Reading substitutions in an antibody against a Paenibacillus lipocalin-like protein

The target, a lipocalin-like domain-containing protein from Paenibacillus: MKQLQKEVFGIWRHSYEEDDEDITVFRPAGYSFAPSRGRDRLEIKPDGTFERSVPARGDGLDTISGEWKLEENNQIKFNYDSKGSSPQKVEITECSDDILKVRKV

The starting antibody Fv, heavy and light variable domains: VH: EVQLLESGGGLVQPGGSLRLSCAASGFTISKNHMSWVRQAPGKGLEWVSAILPVSGDTYYADSVKGRFTISRDNSKNTLYLQMNSLRAEDTAVYYCAKGGVYLDYWGQGTLVTVSS VL: DIQMTQSPSSLSASVGDRVTITCRASQSVSDLFNWYQQKPGKAPKLLIYAVDYLHSGVPSRFSGSGSGTDFTLTISSLQPEDFATYYCQQFYYNERLTFGQGTKVEIK

The site spans the target's N-terminal stretch from Q3 to F9, its P46–D47 loop, the G66–E72 strand and neighbors such as T49, N79 and D81. Numbering runs sequentially along each chain, without an antibody scheme. Every structure here, and every gain, loss or tie, is estimated by computation rather than measured. Each mutant is compared with the parent, meaning the best design so far.

1. Does heavy-chain S55A + Y102F with light-chain S28V + L32T compromise recognition of the target? Yes, predicted recognition is severely compromised. In the parent, heavy-chain S55 hydrogen-bonds to target E67 and Y102 lies against P46 and D47, while light-chain S28 grazes Q3 and L32 nestles among L4, F9 and W68. The mutant cannot be placed reliably, and no single substitution can be blamed.

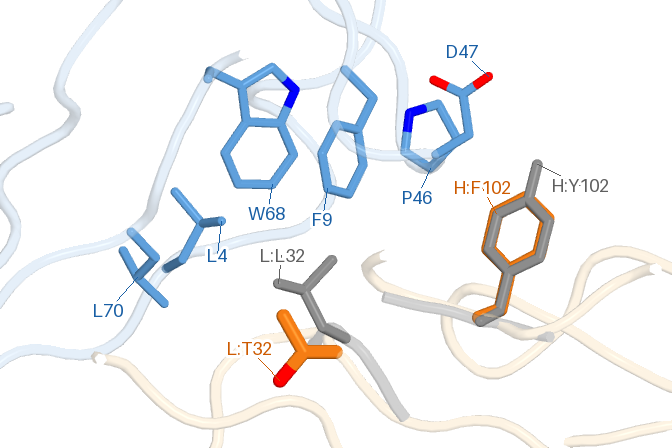
Light-chain L32T and heavy-chain Y102F are overlaid on the parent's pose, with old side chains gray, new ones orange and target L4, F9, P46, D47 and W68 blue. The close-ups each come from a single predicted structure, whose polar contacts are dashed; only those that persist from model to model count as bonds in the text.

2. Does heavy-chain P53G strengthen the hold on the target? No, predicted binding gets weaker. Proline rests against target E67, which glycine only brushes. Heavy-chain H33 gains contact with E67, but L52 loses it and V54 loses G66 and N79. Flexible glycine may unsettle this loop, CDR-H2.

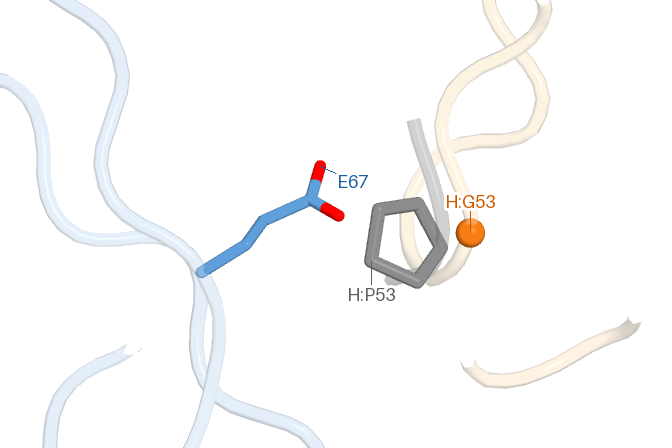
Heavy-chain P53G beside target E67.

3. Would you keep heavy-chain P53F or drop it? Keep it; predicted binding improves, and it becomes the parent. Phenylalanine retains target E67, adds a backbone hydrogen bond to it and reaches T49 and G66. Heavy-chain K31 also gains a salt bridge to D81. The ring probably covers strand surface that proline cannot reach, and unlike proline the residue has a backbone NH to offer.

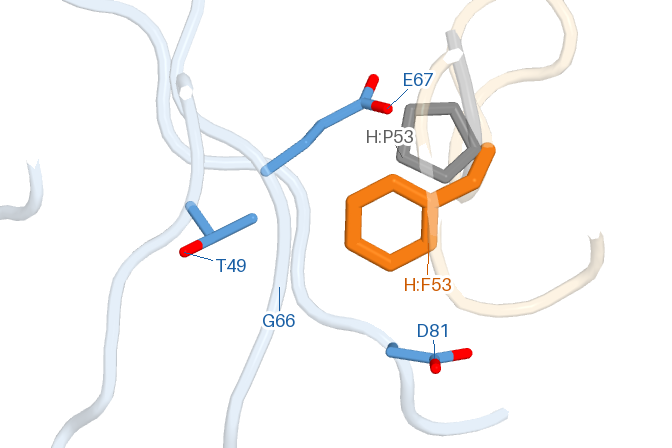
Heavy-chain P53F with target T49, G66, E67 and D81.

4. In which direction does light-chain E95Q push binding? Upward, by prediction, so it is carried forward. Glutamate grazes target K69 and L70, and glutamine only K69, so the contacts do not explain the gain. Shedding a negative charge may suit this acidic site.

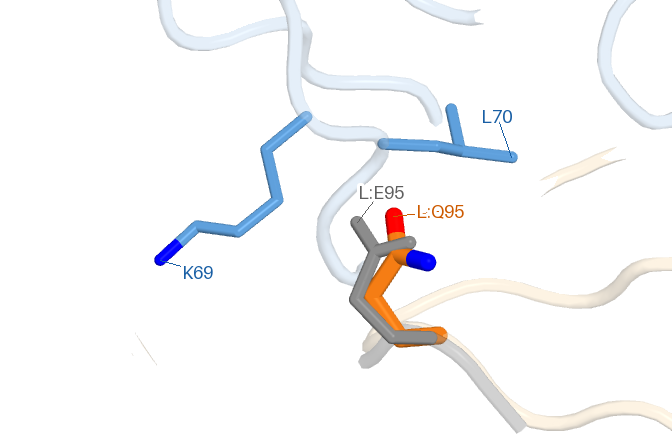
Light-chain E95Q near target K69 and L70.

5. Compared with the parent, does heavy-chain L52V + F53G + S55T with light-chain D31G bind better? No, predicted binding declines steeply, and no dependable pose emerges. All three heavy-chain positions meet target E67 in the parent, and light-chain D31 holds L4 through K6. Two patches change at once, so the cause is unresolved.

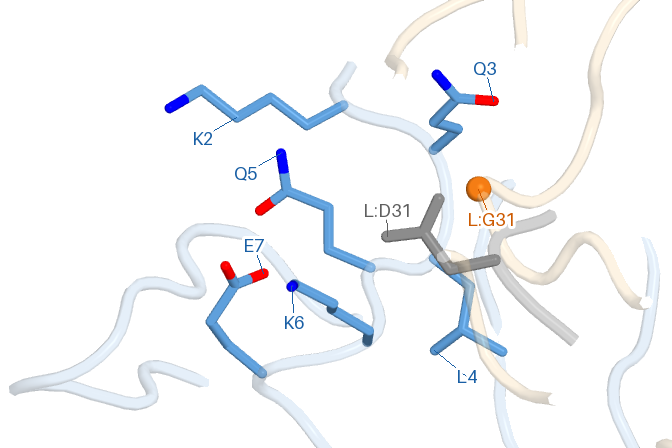
Light-chain D31G along target K2 through E7.

6. Would you expect heavy-chain V54T to help the antibody engage? No, it should hinder engagement greatly. Valine sits among target G66, E67, N79 and D81, with a backbone hydrogen bond to E67; the mutant's placement is uncertain. Threonine has nearly the same shape, which suggests that this spot tolerates a hydroxyl poorly in place of a methyl.

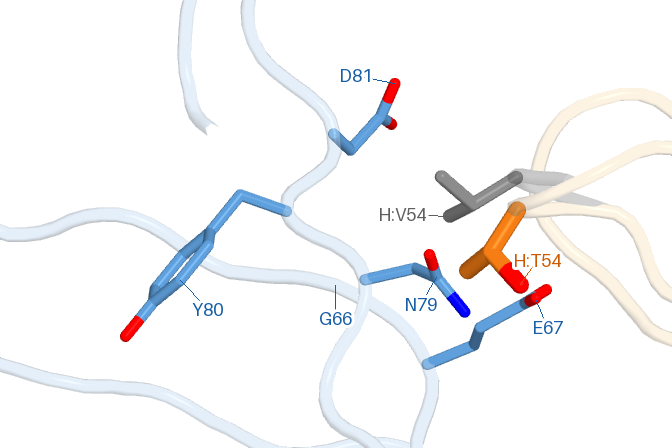
Heavy-chain V54T, overlaid on the parent's pose, among target G66, E67, N79, Y80 and D81.

7. Does light-chain D31N compromise recognition? Yes, predicted recognition suffers. Asparagine keeps the backbone pairing with target L4 and contact with K6, and removes a like charge near E7. However, it loses Q5 and the hydrogen bond to the K6 backbone. Aspartate, a stronger acceptor, seems to gain more from that bond than it pays in repulsion.

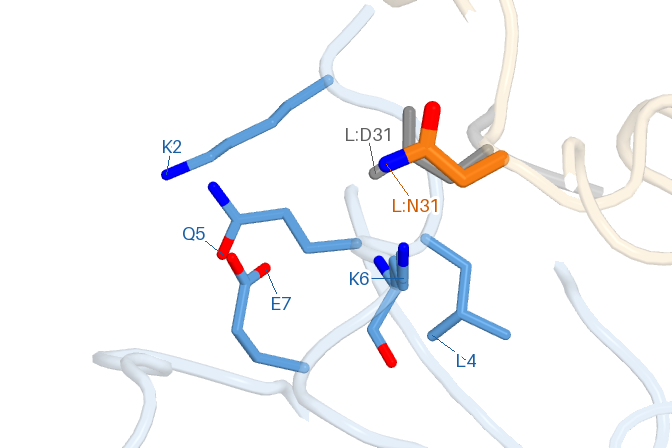
Light-chain D31N with target L4, Q5, K6 and E7.

8. Does heavy-chain F53Y + Y102N with light-chain F91Y + N94R strengthen the hold? No, predicted binding gets much weaker, with no trustworthy pose. In the parent, heavy-chain F53 covers target T49 and E67, and Y102 covers P46 and D47. Light-chain F91 meets W68 and L70, and N94 pairs backbones with L70. Making three aromatic positions more polar may be costly, but their effects cannot be separated.

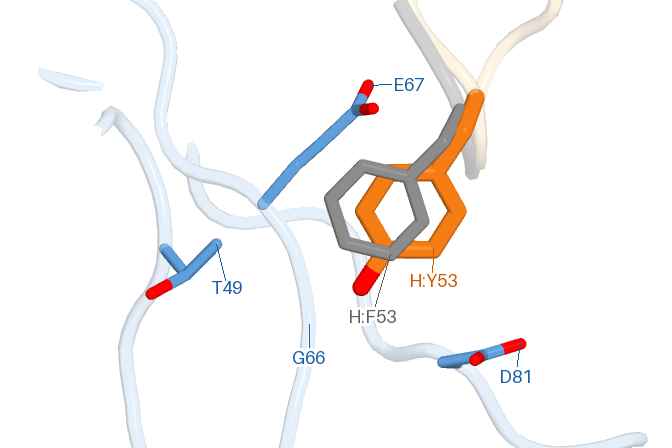
Heavy-chain F53Y, overlaid on the parent's pose, with target T49, G66, E67 and D81.

9. Would you keep light-chain N94G or drop it? Either way; predicted binding hardly shifts, and the parent stays. Both residues make the same backbone-to-backbone hydrogen bond with target L70, so the side chain appears dispensable.

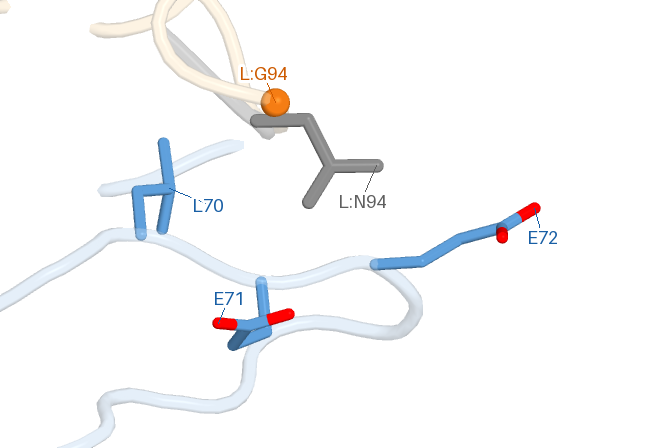
Light-chain N94G near target L70, E71 and E72.

10. In which direction does light-chain Y49F push binding? Nowhere much; the prediction stays put, as does the parent. Either ring at this framework position leans on target P46, suggesting that the hydroxyl adds little.

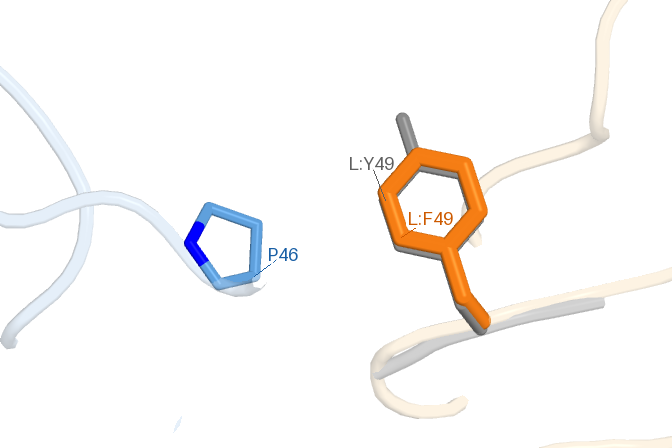
Light-chain Y49F beside target P46.

11. Does light-chain Y53N improve on the parent? No, predicted binding is on a par, and the substitution is not adopted. Tyrosine only skims target K6 and asparagine makes no lasting contact, so there is apparently little to lose.

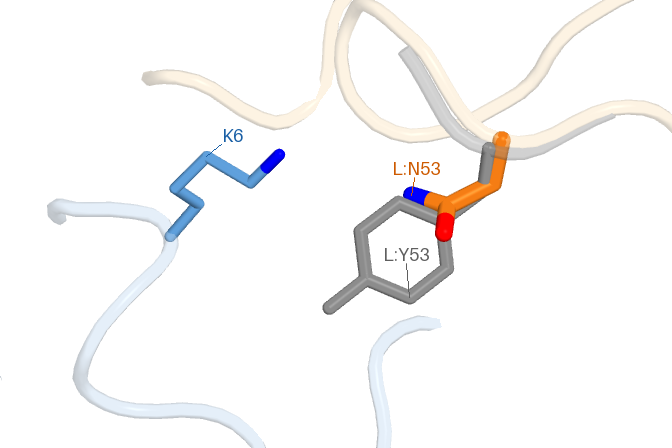
Light-chain Y53N near target K6.

12. Would you expect heavy-chain D57S to help? No, it should hinder engagement. Aspartate forms a salt bridge with target K69, whereas short, neutral serine makes no stable contact. The lost charge pair is the likely cost.

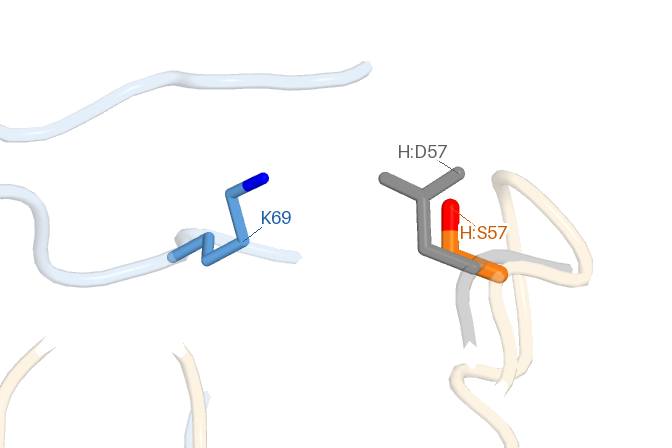
Heavy-chain D57S near target K69.

13. Does heavy-chain V101A + Y102R with light-chain F91G + Y93Q compromise recognition? Yes, predicted recognition collapses, leaving the pose undetermined. The parent's heavy-chain pair covers target P46 and D47, while its light-chain rings span W68 and L70 through E72. Removing so much nonpolar surface plausibly matters, though no substitution is isolated.

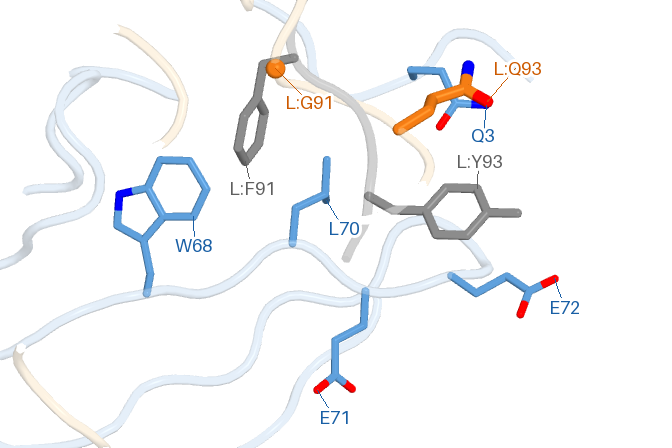
Light-chain Y93Q and F91G, overlaid on the parent's pose, with target W68, L70, E71 and E72.

14. Does heavy-chain F53K strengthen the hold? No, predicted binding weakens. Lysine keeps the contacts with target T49 and E67, including the backbone hydrogen bond, and forms a salt bridge with D81. But heavy-chain K31 loses its own bridge to D81. One charge pair thus replaces another, and a flexible chain probably covers the surface less well than a ring.

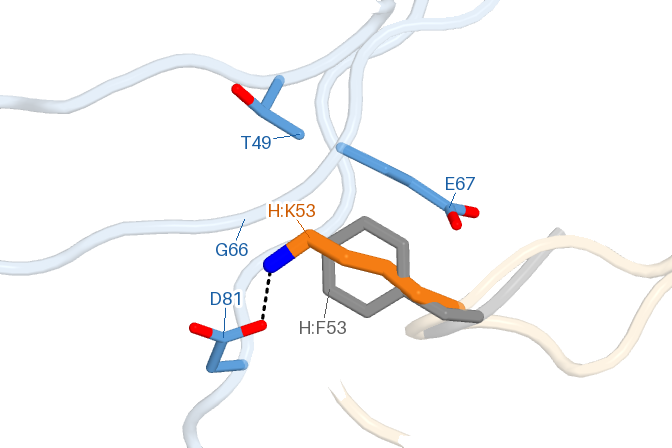
Heavy-chain F53K with target T49, G66, E67 and D81.

15. Would you keep light-chain Y93T or drop it? Drop it; predicted binding suffers. Tyrosine lies along target L70, E71 and E72, while threonine reaches only the first two. The larger side chain's reach seems to count.

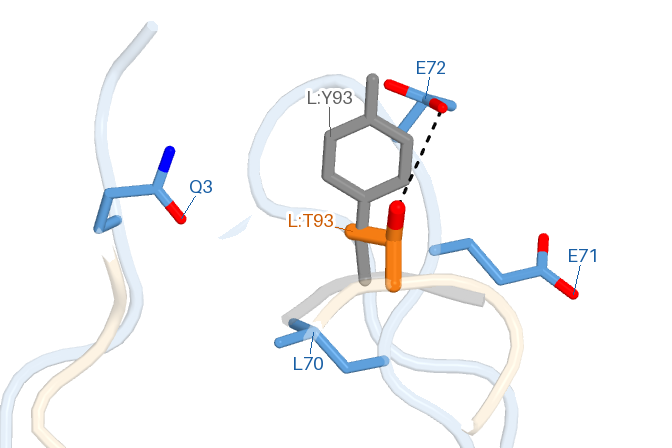
Light-chain Y93T with target L70, E71 and E72.

16. In which direction does heavy-chain L52Y with light-chain Y53R + R96T + L97A push binding? Upward, by prediction, and all four are carried forward. Heavy-chain Y52 meets target E67 and K69 as leucine does. Light-chain R53 trades a glancing touch on K6 for a hydrogen bond to the F9 backbone, while positions 96 and 97 have no steady contact before or after. Elsewhere in the light chain, S28 gains a backbone hydrogen bond to Q3, A50 gains F9, and L32 exchanges P46 for L70; F91 and N94 lose their links to L70. A firmer grip on the target's N-terminal stretch may contribute, but the credit belongs to the set.

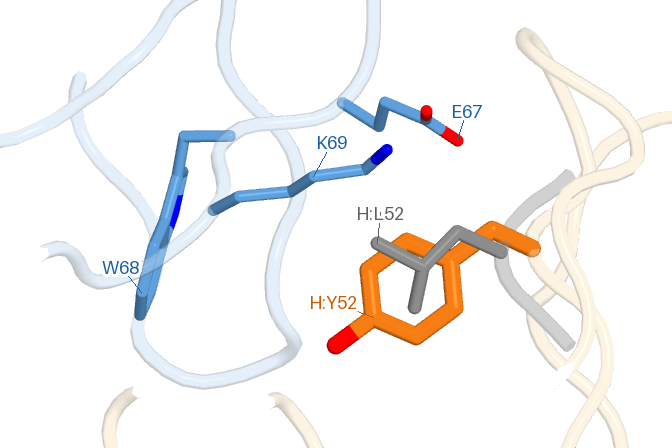
Heavy-chain L52Y with target E67, W68 and K69.

17. Does heavy-chain F53M with light-chain S30E + V51I + Y93N bind better than the parent? No, predicted binding declines sharply. Heavy-chain M53 touches target T49 and G66 but gives up E67 and its hydrogen bond. In the light chain, N93 loses L70 through E72, I51 loses a faint K6 contact, and S28, L32 and Q95 also shed contacts. Light-chain E30 adds Q3, L70 and a hydrogen bond to the L4 backbone, and N94 gains K69 and L70. These gains apparently fail to offset the losses, although the four effects are entangled.

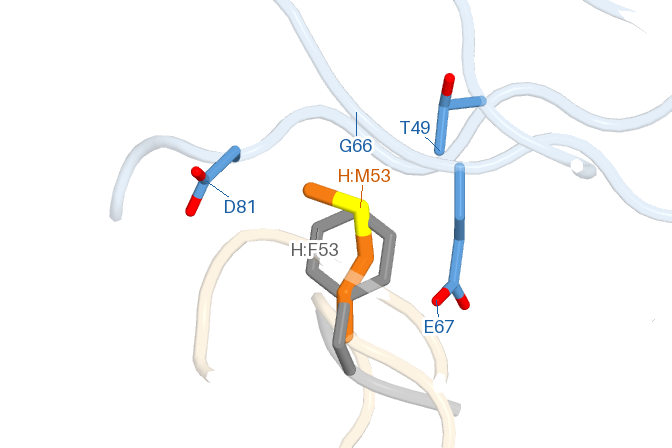
Heavy-chain F53M with target T49, G66, E67 and D81.

The best design is mutant 16, which carries heavy-chain L52Y + P53F and light-chain Y53R + E95Q + R96T + L97A. It is predicted to bind far better than the starting antibody, with a confidently modelled interface.

Its sequence: VH: EVQLLESGGGLVQPGGSLRLSCAASGFTISKNHMSWVRQAPGKGLEWVSAIYFVSGDTYYADSVKGRFTISRDNSKNTLYLQMNSLRAEDTAVYYCAKGGVYLDYWGQGTLVTVSS VL: DIQMTQSPSSLSASVGDRVTITCRASQSVSDLFNWYQQKPGKAPKLLIYAVDRLHSGVPSRFSGSGSGTDFTLTISSLQPEDFATYYCQQFYYNQTATFGQGTKVEIK

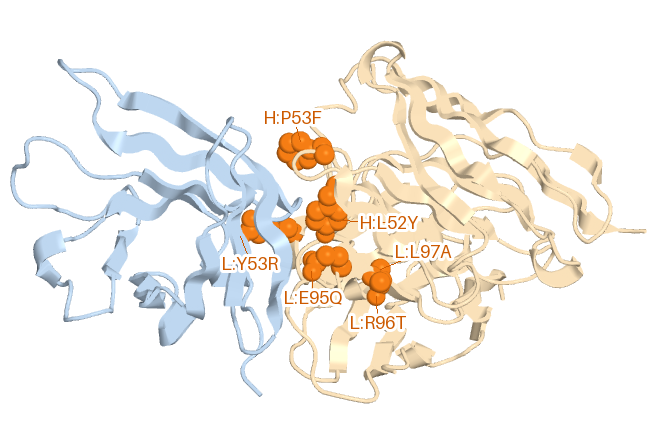
The final complex, with the target pale blue, the antibody pale orange and side chains that differ from the start as orange spheres.

What, then, does this target want? The predictions favor a CDR-H2 fitted closely around target E67, with phenylalanine at heavy-chain 53, nonpolar valine at 54 and backbone hydrogen bonds from positions 53 through 55. They also favor an acid at heavy-chain 57 for target K69. In the final model, heavy-chain K31 pairs with D81, and V101 and Y102 cover the P46–D47 loop, though none of these is tested alone.

In the light chain, the predictions favor aspartate at 31 for the target's K6 backbone, a large ring at 93 along L70 through E72, and glutamine over glutamate at 95. Light-chain L32 occupies the hydrophobic patch of L4, F9, W68 and L70, and R53 reaches the F9 backbone, but these too change only in combinations. Light-chain Y49F, Y53N and N94G make little predicted difference.

The predictions argue against glycine or lysine at heavy-chain 53, a hydroxyl at heavy-chain 54, neutralizing heavy-chain D57 or light-chain D31, shrinking light-chain Y93, and replacing several interface-bearing residues at once.